Biochemist: How does the starting antibody Fv sit on its target, an S24 family peptidase?

Target: MLPEVPSYVRGGSSDDSVVTEASIATYNSKMQDYTLVDCYQVFASAGFGATVSEELKTEPMAFRTEWLKKEGLSPERLAVIRAKGDSMEPTISNNDIILVNLCNGDALRDGLYVLRIGDSLLVKRLQFDVLGGIKVISDNPGYETQVVTKDQRADVHIVGRVAWAGKKF

Starting design: VH: EVQLVQSGAEVKKPGASVKVSCKASGYSFGFNKIHWVRQAPGQGLEWIGGIRPDSGDTIYRRKFQGRVTMTADTSTSTVYMELSSLRSEDTAVYYCARQSLYHLRYWGQGTLVTVSS VL: DVQVTQSPSSLSASVGDRVTITCRSSQSLKDQFWVIVLSWYLHKPGKAPQLLIYEGSSRLSGVPDRFSGSGSGTDFTLTISSLQPEDFATYYCMQNLNDQITFGQGTKVEIK

Structural biologist: Binder residues carry HC or LC, for heavy or light chain, and are numbered sequentially along each; unprefixed residues are the target's. HC Lys33 and HC Arg52 lie against Phe48 and form salt bridges with Asp119. HC Leu101 meets Arg116 and His157, while LC Trp34 covers a hydrophobic patch of Tyr40, Ala79, Leu102 and Val159. All structures and binding changes here are computed, with none confirmed by measurement.

Biochemist: What happens in the first round, with LC Asp31 to Trp and LC Trp34 to Lys?

Structural biologist: Predicted binding is improved, making this the running best. LC Trp31 reaches Ser53, and LC Lys34 keeps Leu102 while hydrogen-bonding to the Glu76 backbone. LC Phe33 now covers the hydrophobic patch, which may explain why the old tryptophan can go.

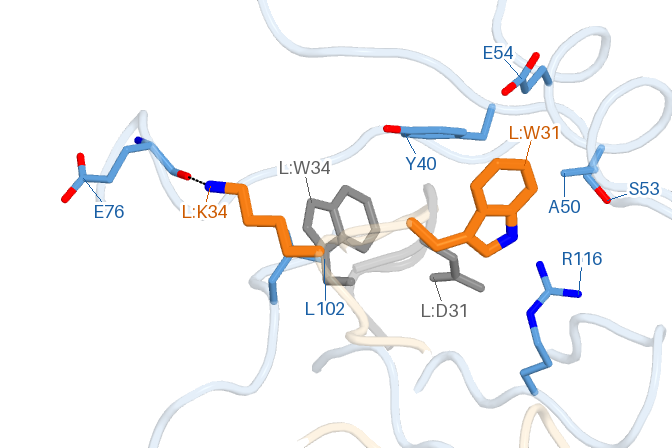
LC Asp31 to Trp and LC Trp34 to Lys near Ser53, Glu76 and Leu102, with old side chains gray, new ones orange and target residues blue. The close-ups each come from a single predicted structure, whose polar contacts are dashed; only those that persist from model to model count as bonds in the text.

Biochemist: Building on that, HC Tyr102 to Leu and LC Tyr54 to Ile?

Structural biologist: The modelled interaction gets much weaker. The tyrosines previously grazed Arg116 and rested on Ala154, respectively. The variant cannot be placed reliably, so the cause is unclear.

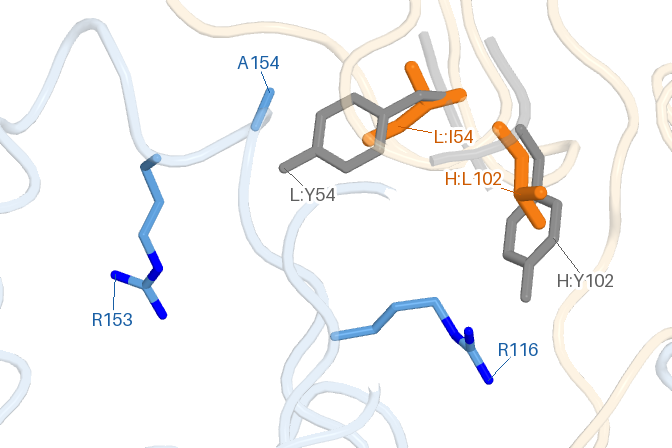
HC Tyr102 to Leu and LC Tyr54 to Ile, with target Arg116, Arg153 and Ala154.

Biochemist: What about LC Phe33 to Gly and LC Asp99 to Lys?

Structural biologist: Predicted binding is sharply reduced, and no dependable arrangement emerges. Glycine probably leaves the hydrophobic patch uncovered, although replacing LC Asp99, which contacted Phe48 and Gly49, could contribute.

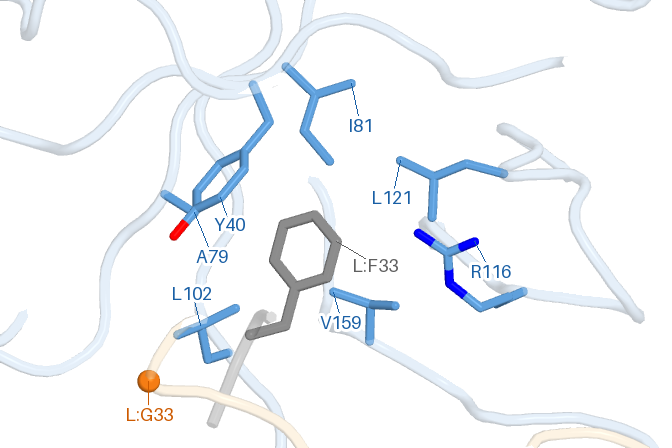
LC Phe33 to Gly, overlaid on the earlier pose beside target Tyr40, Ile81 and Leu121.

Biochemist: And HC Arg52 to Ile with HC Arg105 to Glu?

Structural biologist: Predicted binding is greatly reduced. The arginines engaged Asp119 and the Asp151 backbone, respectively, and the new contacts are uncertain. Adding a carboxylate near Asp151 and Asp155 may cause repulsion.

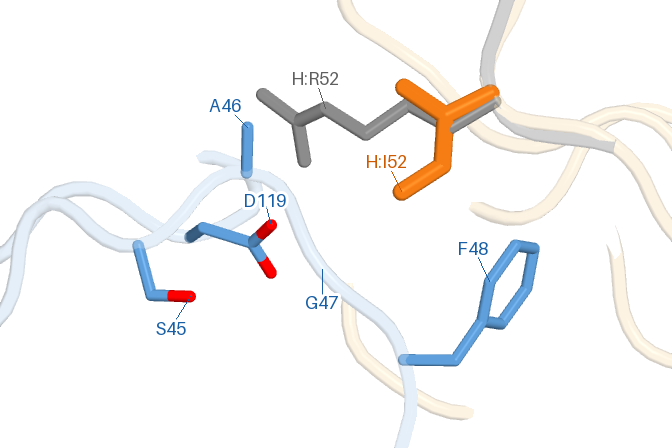
HC Arg52 to Ile, overlaid on the earlier pose beside target Phe48 and Asp119.

Biochemist: The next round combines HC Phe31 to Tyr, LC Phe33 to Val, LC Asn98 to His and LC Asp99 to Leu.

Structural biologist: The modelled interaction gets far weaker, with no trustworthy placement. HC Phe31 and LC Asn98 had little contact to lose. Valine may be too small for the hydrophobic patch, but that edit isn't isolated.

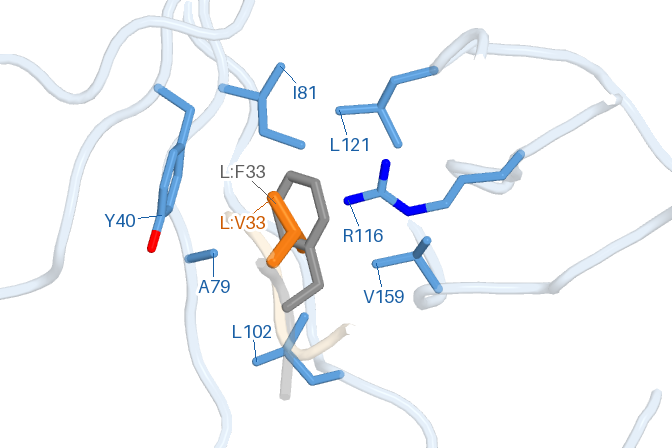
LC Phe33 to Val among target Tyr40, Leu102 and Val159.

Biochemist: How about HC Leu101 to Glu and LC Tyr54 to Val?

Structural biologist: Predicted binding is heavily reduced, and the geometry is unresolved. HC Leu101 lay against Arg116, Asp155, Val156 and His157, so glutamate might bury a charge beside Asp155. The ring on Ala154 also disappears.

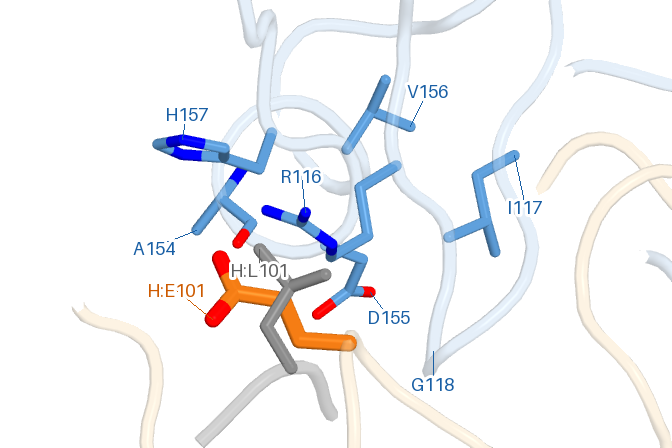
HC Leu101 to Glu near target Arg116, Asp155 and His157.

Biochemist: Then HC Arg52 to Lys, HC Leu101 to Ser, LC Lys34 to Gln and LC Tyr54 to Pro?

Structural biologist: They make the modelled interaction much weaker, leaving no credible contacts to inspect. Serine plausibly sacrifices leucine's packing against Val156 and His157, and proline may distort the framework by Ala154.

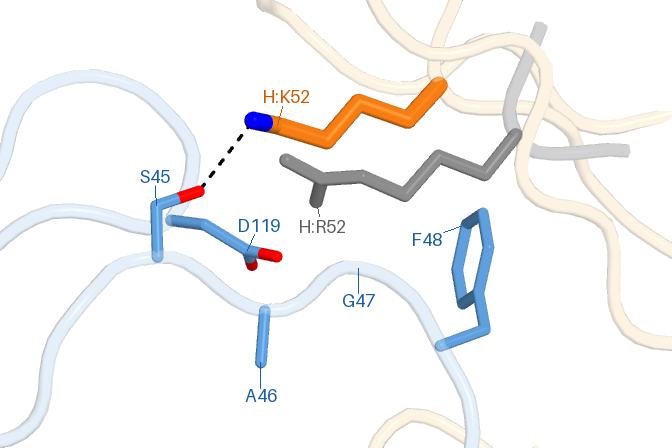
HC Arg52 to Lys beside target Ala46, Phe48 and Asp119.

Biochemist: What do HC Gly30 to Ser and HC Phe31 to Ser do?

Structural biologist: The modelled interaction gets stronger, and both join the running best. Neither position held a steady contact before; now HC Ser30 meets Asp155 and HC Ser31 meets Gly118. HC Phe29 gains Ile117, Gln146 and Val147, though HC Arg98 loses its salt bridge to Asp155. Small polar residues may let this loop settle closer.

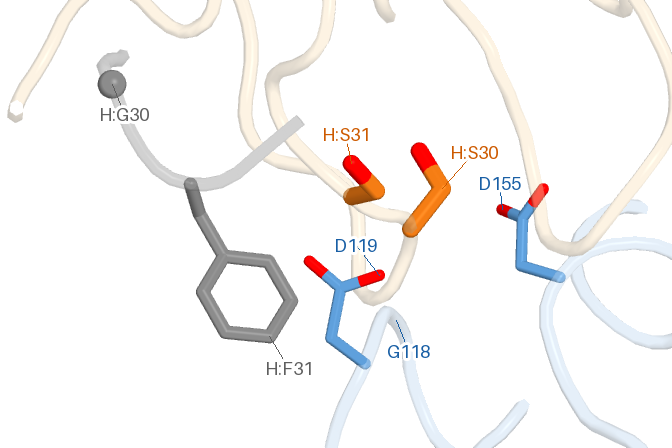
HC Gly30 to Ser and HC Phe31 to Ser near target Gly118 and Asp155, with the old binder overlaid on the new pose.

Biochemist: From there, HC Phe29 to Leu and LC Trp31 to Asp?

Structural biologist: Predicted binding is essentially unchanged, so neither is kept. Leucine retains only Val148 and Gln152, while aspartate replaces a faint contact at Glu55 with a salt bridge to Arg116. The effects may cancel, or both be small.

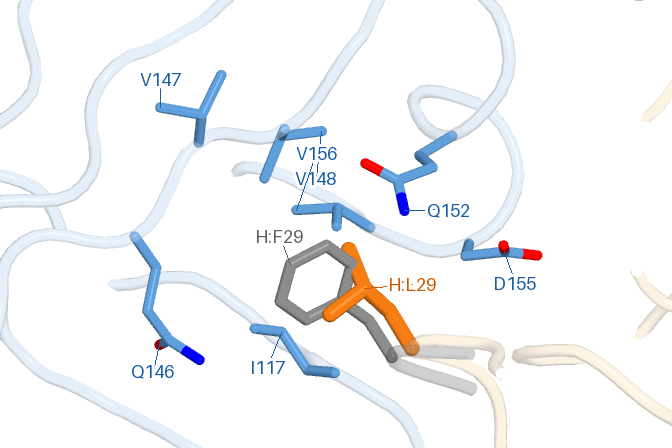
HC Phe29 to Leu near target Ile117, Val148 and Gln152.

Biochemist: And HC Leu101 to Ile with LC Leu60 to Phe?

Structural biologist: Again predicted binding is about unchanged, and the running best stands. Isoleucine keeps leucine's partners, suggesting it fits similarly. LC Phe60 makes fuller contact with Ala154, but HC Lys33 loses its salt bridge.

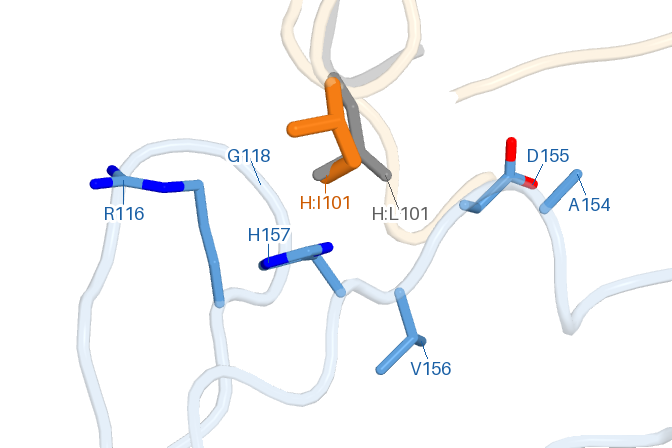
HC Leu101 to Ile beside target Arg116, Val156 and His157.

Biochemist: What about LC Lys34 to Glu and LC Tyr54 to Arg?

Structural biologist: Predicted binding is reduced. Arginine still rests on Ala154, but glutamate loses the Glu76 backbone bond, presumably because it cannot donate a hydrogen bond as lysine does. HC Phe29 also loses some packing.

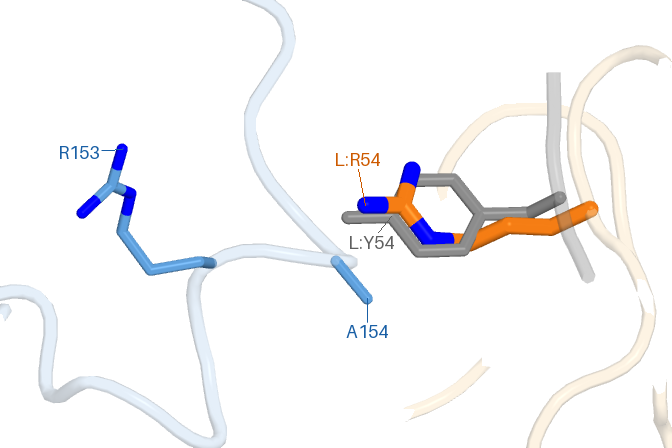
LC Tyr54 to Arg beside target Arg153 and Ala154.

Biochemist: Next, HC Ser31 to Arg and LC Phe33 to Thr?

Structural biologist: The modelled interaction gets far weaker. Arginine loses serine's contact with Gly118, and threonine leaves the hydrophobic patch, merely brushing Arg116. Threonine seems too small and polar there, though either edit could be responsible.

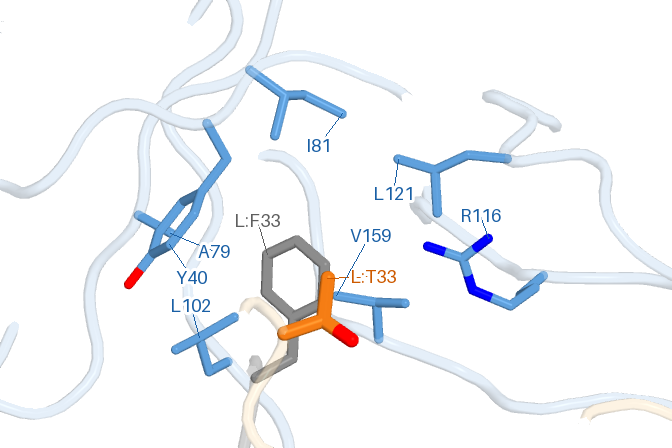
LC Phe33 to Thr with target Tyr40, Arg116 and Leu121.

Biochemist: How do HC Ser28 to Arg, HC Arg52 to Gln, HC Leu101 to Met and LC Tyr54 to Leu fare?

Structural biologist: Predicted binding is greatly reduced. Side chains facing Phe48, His157 and Ala154 change together, and without a reliable structure, contacts cannot tell us which matters.

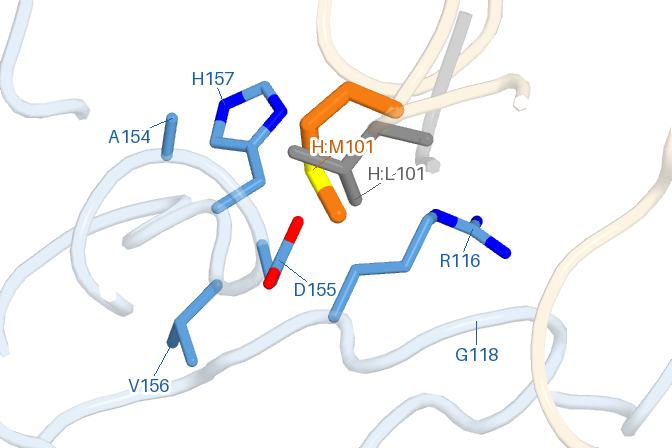
HC Leu101 to Met near target Arg116, Asp155 and His157.

Biochemist: And HC Phe29 to Leu, HC Arg52 to Asn, HC Arg105 to Leu and LC Asp99 to Gly?

Structural biologist: Predicted binding is improved, and all four enter the running best. HC Leu29 keeps Ile117, Val148 and Gln152 and adds Asp155. HC Leu105 rests on Ala154, where arginine only skimmed nearby aspartates. HC Asn52 keeps Phe48 without the Asp119 salt bridge, and LC Gly99 makes little contact.

Smaller side chains may make room for the target's Phe48 loop, which gains packing from HC His35 and hydrogen bonds to its backbone from HC Lys33 and HC Gln99. No single edit can take the credit.

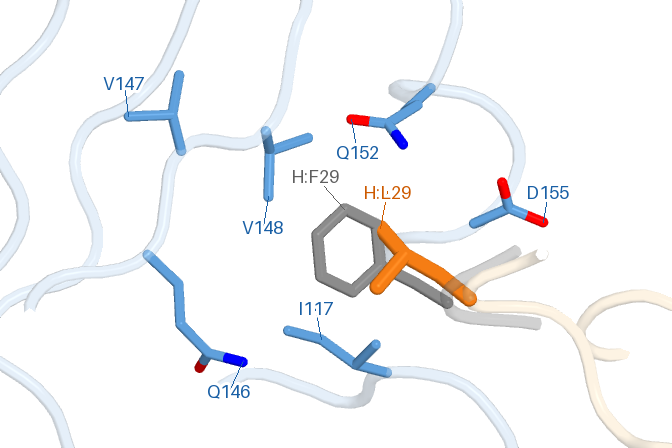
HC Phe29 to Leu among target Ile117, Val148, Gln152 and Asp155.

Biochemist: What follows from HC Gly50 to Ala, HC Gln99 to Gly, HC Tyr102 to Pro and LC Leu97 to Tyr?

Structural biologist: The modelled interaction gets much weaker. HC Gln99 bonded to the Phe48 backbone, HC Tyr102 engaged Gly49, Ala50 and Ser53, and LC Leu97 paired backbones with Ala50 and Thr51. None of the replacements holds a steady contact, suggesting that the grip on this loop comes undone.

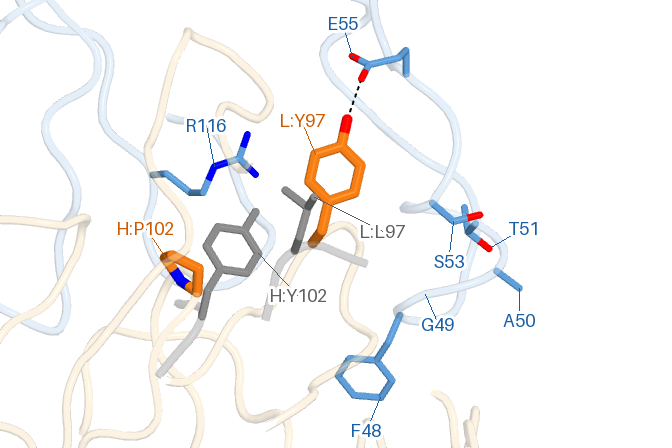
HC Tyr102 to Pro and LC Leu97 to Tyr near target Gly49, Ala50, Thr51 and Ser53.

Biochemist: Which variant ranks highest overall?

Structural biologist: The one from round fourteen, with predicted binding greatly improved over the start. It carries HC Leu29, HC Ser30, HC Ser31, HC Asn52, HC Leu105, LC Trp31, LC Lys34 and LC Gly99.

Its sequence: VH: EVQLVQSGAEVKKPGASVKVSCKASGYSLSSNKIHWVRQAPGQGLEWIGGINPDSGDTIYRRKFQGRVTMTADTSTSTVYMELSSLRSEDTAVYYCARQSLYHLLYWGQGTLVTVSS VL: DVQVTQSPSSLSASVGDRVTITCRSSQSLKWQFKVIVLSWYLHKPGKAPQLLIYEGSSRLSGVPDRFSGSGSGTDFTLTISSLQPEDFATYYCMQNLNGQITFGQGTKVEIK

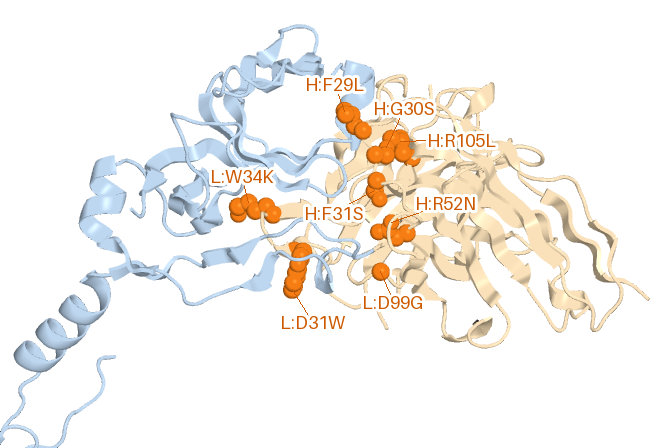
The whole final complex, target pale blue and binder pale orange, with side chains that differ from the start as orange spheres.

Biochemist: So what does this target want from a binder?

Structural biologist: Edits came in groups, so individual preferences are inferred. The predictions favor an aromatic LC Phe33 on the hydrophobic patch, leucine or isoleucine at HC 101 against His157, and a hydrogen-bond donor at LC 34. They favor a hydrophobic HC 29 by Val148, followed by two small polar residues. Around the Phe48 loop, they favor compact residues at HC 52 and LC 99, with HC Lys33, HC Gln99, HC Tyr102 and LC Leu97 providing the grip.

They argue against shrinking LC Phe33, disrupting that grip, or placing glutamate at HC 101, HC 105 or LC 34. Keeping LC Tyr54 by Ala154 also looks prudent, since every variant replacing it has reduced predicted binding.